Fitting a nanobody to the toxin RelE

A surface that mixes positive charge with exposed hydrocarbon poses a chemical problem for any binder: charged groups are costly to remove from water without a partner, while nonpolar groups pack well only against a matching shape. This site on the toxin RelE from Actinomycetota has both, with arginines and lysines lying among aliphatic and aromatic side chains.

The target sequence is: MTDQRYELVVAPTVRRQLTETLPEAVAFAAYEFITGPLLDNPHRVGKRLRPPLDDRHSARRGTYRVIYRIDDVHRRVTVVGVFSRADAYRKQ

The starting nanobody (VHH) is: EVQLVESGGGVVQPGRSLRLSCAASGFTSGYFEDSWVRQAPGKGLEWIGDIDTGGDTDYNPSLKSLVTISRDDSTNTLYLQMNSLRAEDTAIYYCAKHTFLGDDIKILWGKGTLVTVSS

Here is the predicted structure of the unmutated complex.
């Protein structure tokens, strides 16, 4: 049978990004990635960040990034940020 | 007191190449992405491209054939190589660094360097 997927936790800031602040197309694409490929294989879809952020991974998805933590003991992925180029420049 | 300083700008003839530098002082950790952005006279900001800590790059499709971003981690210096420059590439060029502090992403901007492409 298939491997078990990771459980998902979404930080409050990310919940707000997906529902309110990101452009609709980006939010939909991020949601599909977060609830699909990310949970299937969080180690393959992204890369570990450098210290002091090395408790986190980043997945590059065209115009946006998903920042997340992996807990292999509990098989849980916590999404802590979604970063979009358009949103980042406006918020400067 | 973290600062980013761009350099390498100036007047250059059309068709020539130019390499810009962005030196970072006071920090080398806590960032996950570096970017180049430009602003032509009377225009808004235009994203050029970015590079993550692993060296992976993405570029604005309209500029992809003209630009290359690289980074020298030993000197904390970000580079933008521009080729086949045109008059429309005249702009102030900025570097930016993205850091993740808690739940927030913060952007640190450089002071900018002017590139003028002129006959």
């Amino acid at each position: 049978m298939t491997d078990q997927r990771y459980e998902l936790v979404v930080a409050p800031t990310v919940r707000r990004q997906l529902t309110e602040t990101l452009p609709e197309a980006v939010a939909f694409a991020a949601y599909e990635f977060i609830t699909g490929p990310l949970l299937d294989n969080p180690h393959r879809v992204g890369k570990r960040l450098r210290p002091p952020l090395d408790d986190r991974h980043s997945a590059r998805r065209g115009t946006y990034r998903v920042i997340y933590r992996i807990d292999d003991v509990h098989r849980r992925v916590t999404v802590v940020g979604v970063f979009s180029r358009a949103d980042a420049y406006r918020k400067q | 007191e973290v600062q980013l300083v761009e350099s390498g700008g100036g007047v250059v003839q059309p068709g020539r190449s130019l390499r810009l530098s962005c030196a970072a002082s006071g920090f080398t950790s806590g960032y996950f992405e570096d970017s180049w952005v430009r602003q032509a006279p009377g225009k808004g900001l235009e994203w050029i491209g970015d590079i993550d800590t692993g060296g992976d790059t993405d570029y604005n499709p309209s500029l992809k054939s003209l630009v290359t971003i690289s980074r020298d981690d030993s000197t904390n210096t970000l580079y933008l190589q521009m080729n086949s420059l045109r008059a429309e590439d005249t702009a102030i060029y900025y570097c930016a660094k993205h850091t993740f502090l808690g739940d927030d992403i913060k952007i640190l901007w450089g002071k900018g360097t002017l590139v003028t492409v002129s006959s």

Residues are numbered sequentially along each chain, not by an antibody convention. Every structure described here, and every gain, loss or lack of change in affinity, is a computational estimate rather than a measurement.

Initially, the binder's Glu33 in CDR1 and Asp50, Asp52, Asp56 and Asp58 in CDR2 form salt bridges with a basic cluster on the target: Lys47, Arg60, Arg65 and Arg85. The binder's Phe32, His98 and Phe100 supply much of the packing.

The first mutant, D50I/G54N in CDR2, is predicted to impair binding. Binder Asp50 pairs with target Arg60, Arg65 and Arg85, whereas Gly54 of the binder has no stable contact. Loss of the carboxylate is a plausible cause, but the mutant cannot be placed reliably on the target, and the two effects are not separable. The starting design remains the current lead.

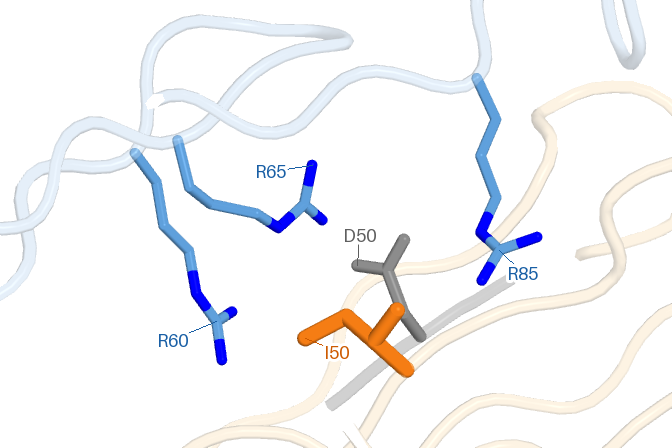
D50I is shown beside target Arg60, Arg65 and Arg85, with the old side chain in gray, the new one in orange and target residues in blue. The close-ups each come from a single predicted structure, whose polar contacts are dashed; the discussion ignores those that don't recur across predictions.

With D50N/D56Y/H98M, predicted affinity is also lower. The substitutions remove two CDR2 acids that face the basic cluster and replace the CDR3 histidine resting on target Phe83. Again the modelled arrangement is too uncertain to show what the new side chains do.

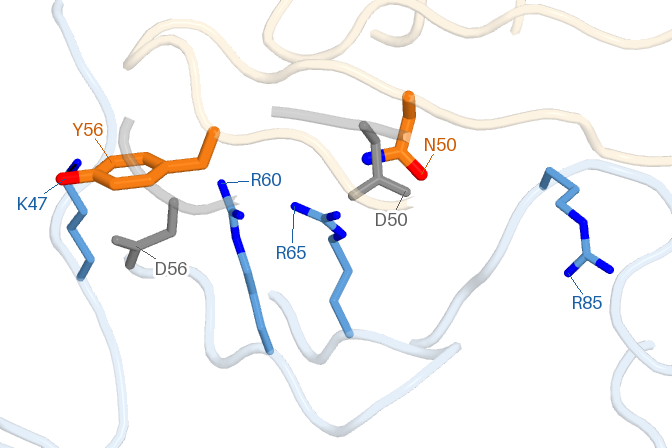
D50N and D56Y are shown with target Lys47, Arg60, Arg65 and Arg85.

D56P leaves predicted affinity essentially unchanged. A salt bridge to target Lys47 gives way to proline packing against target Arg60, and binder Glu33 gains contact with target Phe83. This CDR2 charge therefore seems replaceable, but the substitution is not kept.

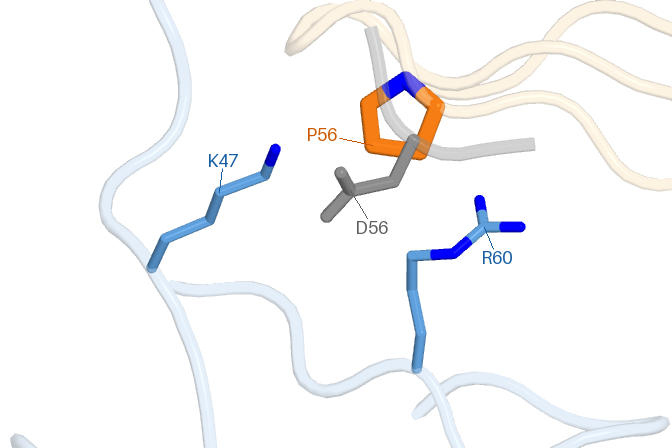
D56P is shown near target Lys47 and Arg60.

In CDR3, I105Y is expected to enhance affinity. Isoleucine only grazes target Val82 and Phe83, whereas tyrosine lies against Phe83, and framework Leu45 of the binder now meets target Gln92. The larger ring probably reaches this target strand more effectively. The mutant becomes the current lead.

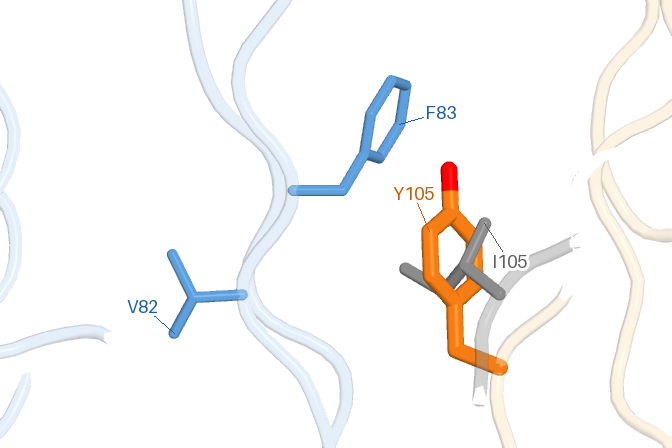
I105Y is shown with target Val82 and Phe83.

The CDR2 pair T53Q/D58W is computed to be neutral. Glutamine adds a hydrogen bond to the backbone of target Arg50, while tryptophan trades the aspartate's salt bridges for packing against target Arg60. Gains and losses may cancel, or both may be small. Neither substitution is carried forward.

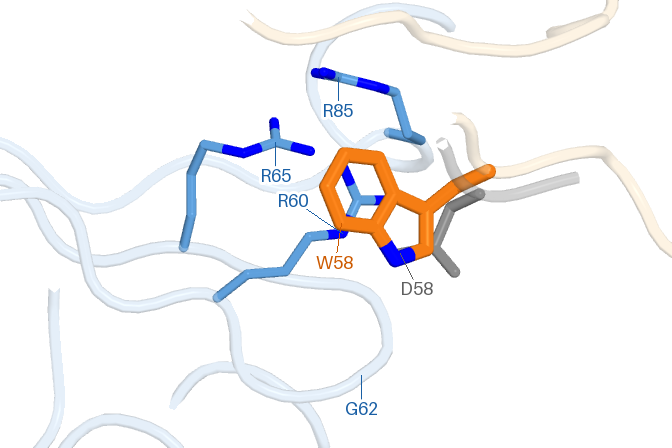
D58W is shown among target Arg60, Gly62, Arg65 and Arg85.

When D50N is made alone, predicted affinity falls. Asparagine is about the size of aspartate but uncharged, and the salt bridges to target Arg60, Arg65 and Arg85 vanish with no lasting contact in their place. This comparison suggests that the charge itself matters, consistent with both earlier mutants at this position. The current lead keeps Asp50.

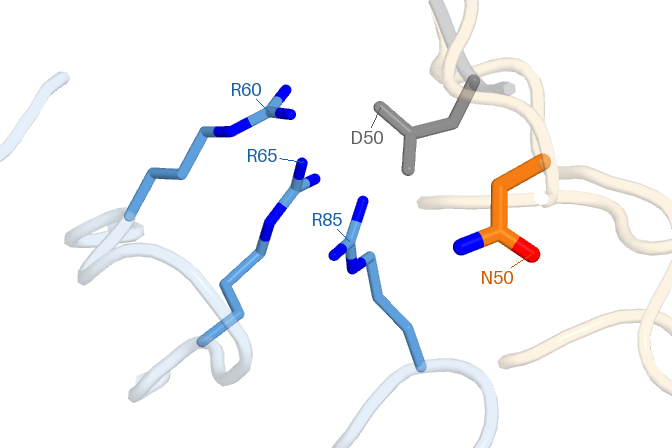
D50N is shown with target Arg60, Arg65 and Arg85.

S29K/I107W, spanning CDR1 and CDR3, is computed to be unfavorable. Lysine, like serine, only skims target Pro52, and tryptophan loses isoleucine's marginal contact with target Ala88. Elsewhere, binder His98 and Phe100 lose their packing against target Phe83 and Val80, respectively, so the cost may be indirect. The pair is set aside.

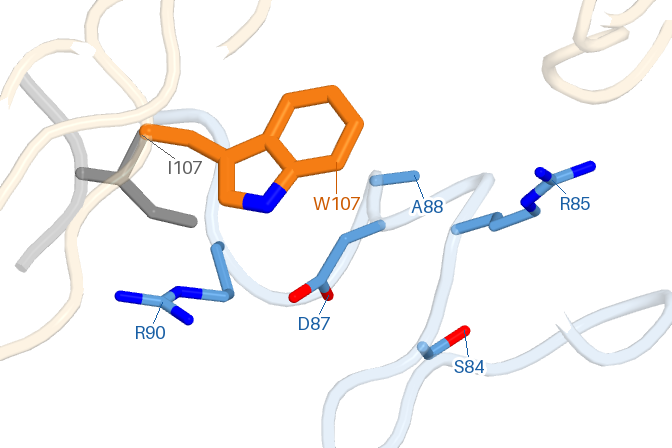
I107W is shown near target Ser84, Arg85, Asp87, Ala88 and Arg90.

For F100D in CDR3, predicted affinity falls sharply. The phenyl ring normally nestles among target Leu53, Arg56, Ile67 and Val80. No dependable bound structure emerges for the mutant, but a small charged group presumably suits this largely nonpolar patch poorly, even with an arginine nearby.

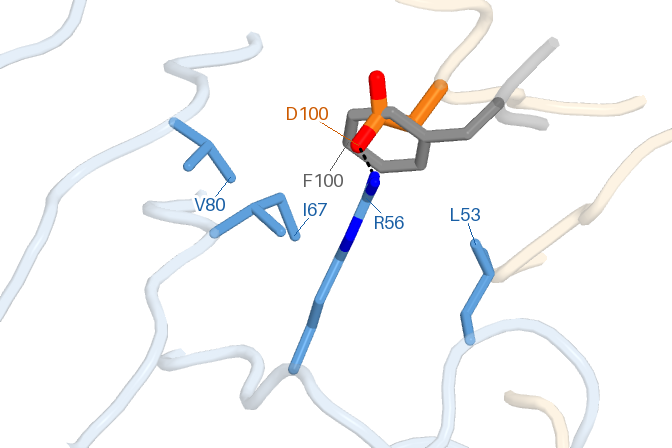
F100D is shown with target Leu53, Arg56, Ile67 and Val80.

The triple mutant S29F/F32M/I107Y is expected to reduce affinity. Binder Phe29 remains peripheral. Methionine keeps the old ring's contacts with target Leu49 and Ile67 but exchanges Leu53 for Phe83, while tyrosine reaches target Ala86 and Tyr89. The whole binder shifts, and its Glu33 loses the salt bridge to target Arg60. No single substitution can be blamed, and none is retained.

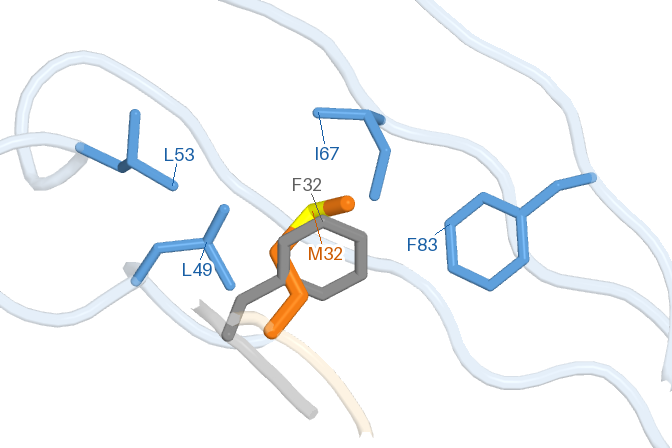
F32M is shown with target Leu49, Leu53, Ile67 and Phe83.

With E33V/G54D, predicted affinity rises. In CDR1, valine gives up glutamate's salt bridges to target Arg60 and Arg65 and packs against Arg65 and Phe83. In CDR2, aspartate pairs with target Lys47 and Arg50, where glycine made little contact. Neighboring bridges rearrange: binder Asp52 gains target Arg65, while binder Asp50 loses target Arg60 and Arg65. The new packing, the relocated charge or both could be responsible, and both substitutions enter the current lead.

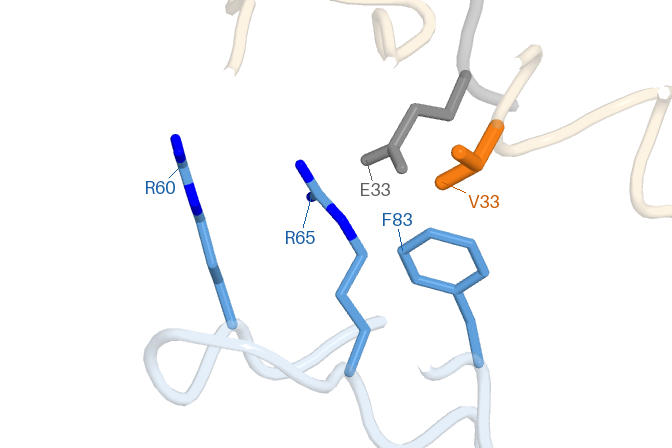
E33V is shown beside target Arg60, Arg65 and Phe83.

H98Y in CDR3 is predicted to improve binding. Tyrosine preserves histidine's contact with target Phe83 and extends to Asp87, while binder Tyr105 gains a hydrogen bond to the backbone of target Val82. The longer side chain may help seat the loop, and it is carried forward.

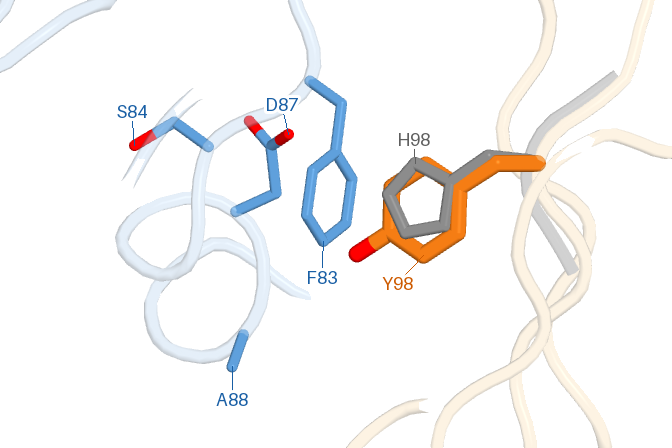
H98Y is shown with target Phe83, Ser84, Asp87 and Ala88.

For Y98W/Y105N, predicted affinity is lower than that of the current lead. Tryptophan still touches target Phe83 but meets Ala88 instead of Asp87. Asparagine hydrogen-bonds to the backbone of target Val80, giving up tyrosine's packing against Gly81 and its bond to Val82. Either change could spoil the fit, and both tyrosines stay.

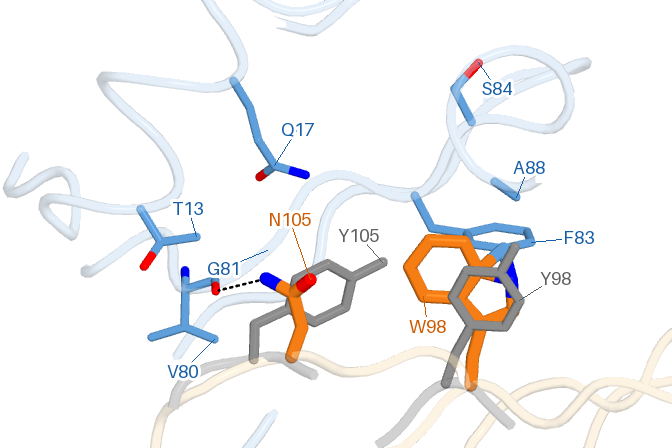
Y98W and Y105N are shown with target Thr13, Gln17, Val80, Gly81, Phe83, Ser84 and Ala88.

The single substitution Y105V is computed to be strongly unfavorable. Valine scarcely reaches target Gly81 and loses the hydrogen bond to target Val82, and binder contacts with target Asp87, Ala88 and Lys91 disappear elsewhere. Together with the original isoleucine, it suggests that branched aliphatic side chains lack the reach and bonding capacity that tyrosine offers here.

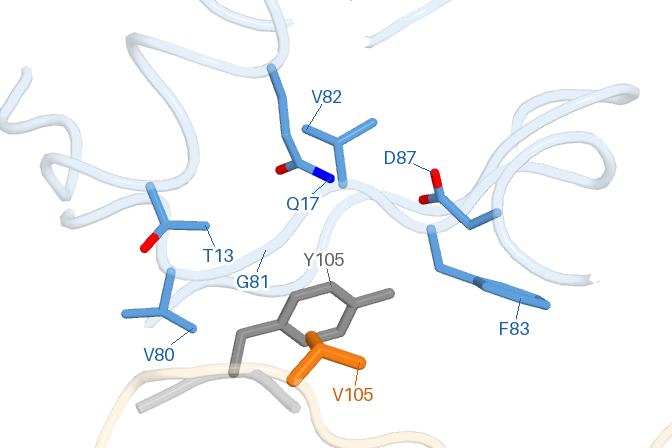
Y105V is shown with target Thr13, Gln17, Val80 through Phe83, and Asp87.

F100L is expected to reduce affinity greatly. Leucine retains contact with target Leu53 and Ile67 but not Arg56 or Val80, and binder Tyr105 loses its hydrogen bond to target Val82. Since neither leucine nor aspartate can stand in for it, the broad ring seems to matter beyond hydrophobicity alone. The current lead keeps Phe100.

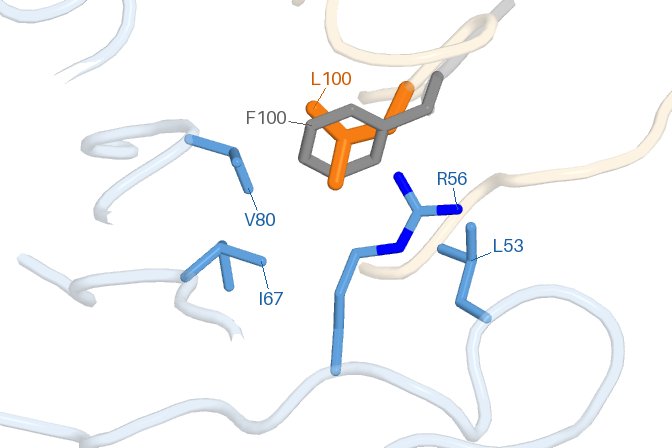
F100L is shown among target Leu53, Arg56, Ile67 and Val80.

With G30Y/T53Y/T99L, one substitution in each CDR, predicted affinity is much higher. Binder Tyr30 covers target Pro52 and Leu53, which glycine only brushed. Where threonine engaged target Arg50 alone, binder Tyr53 packs along target Leu49, Arg50 and Leu53 and hydrogen-bonds to the backbone of Arg50 and Pro51. Binder position 99 makes no persistent contact before or after. Fuller coverage of this target loop is the likely explanation, although no substitution is tested separately. All three join the current lead.

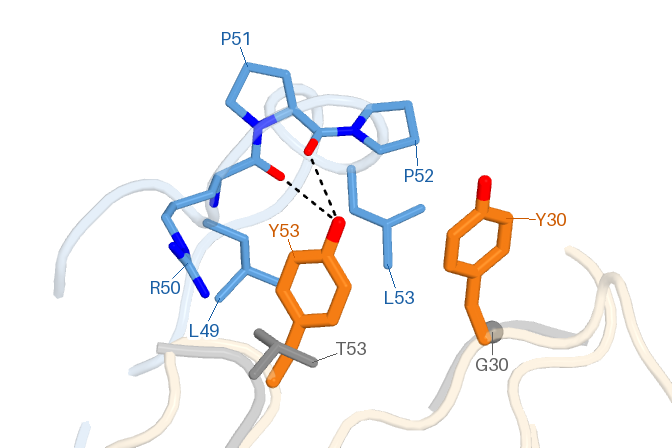
G30Y and T53Y are shown against target Leu49 through Leu53, with the old binder superimposed on the new pose.

I107V in CDR3 is predicted to impair binding severely. Isoleucine makes only glancing contact with target Gln17 and Asp87, and valine makes no steady contact at all. These small differences do not explain so large an effect. Isoleucine is retained.

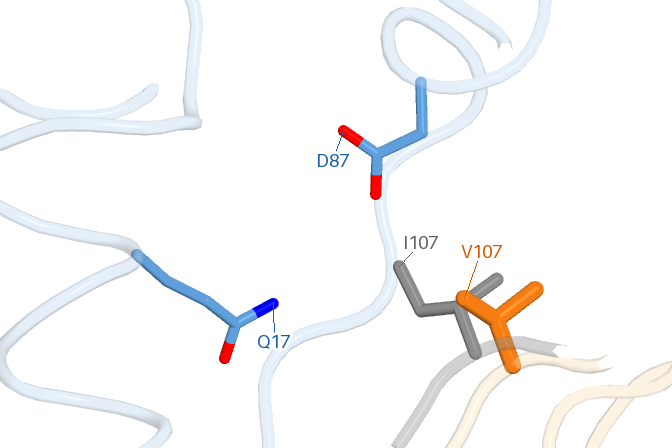
I107V is shown near target Gln17 and Asp87.

The best design overall carries G30Y/E33V/T53Y/G54D/H98Y/T99L/I105Y. Its predicted affinity is far higher than that of the starting nanobody, and its interface is modelled with confidence.

Its sequence is: EVQLVESGGGVVQPGRSLRLSCAASGFTSYYFVDSWVRQAPGKGLEWIGDIDYDGDTDYNPSLKSLVTISRDDSTNTLYLQMNSLRAEDTAIYYCAKYLFLGDDYKILWGKGTLVTVSS

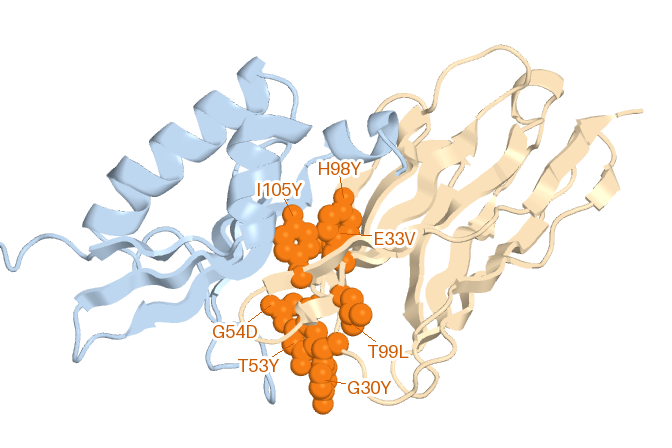
The final complex is shown with the target in pale blue, the binder in pale orange and side chains that differ from the start as orange spheres.

The predictions favor a binder that combines broad aromatic packing with selectively placed acids. Binder Phe100 fits against target Leu53, Arg56 and Ile67. Binder Phe32, Tyr98 and Tyr105 line the target strand from Gly81 to Phe83, with the tyrosines also providing hydrogen bonds. Binder Tyr30 and Tyr53, introduced together with Leu99, cover the target loop from Leu49 to Leu53. Among the binder's acids, Asp50 has the clearest support, and Asp54 is favored in combination with Val33, while the charges at 56 and 58 appear more negotiable. The predictions argue against neutralizing binder position 50, putting smaller nonaromatic residues at 100 or 105, and replacing Ile107, however slight its contacts appear.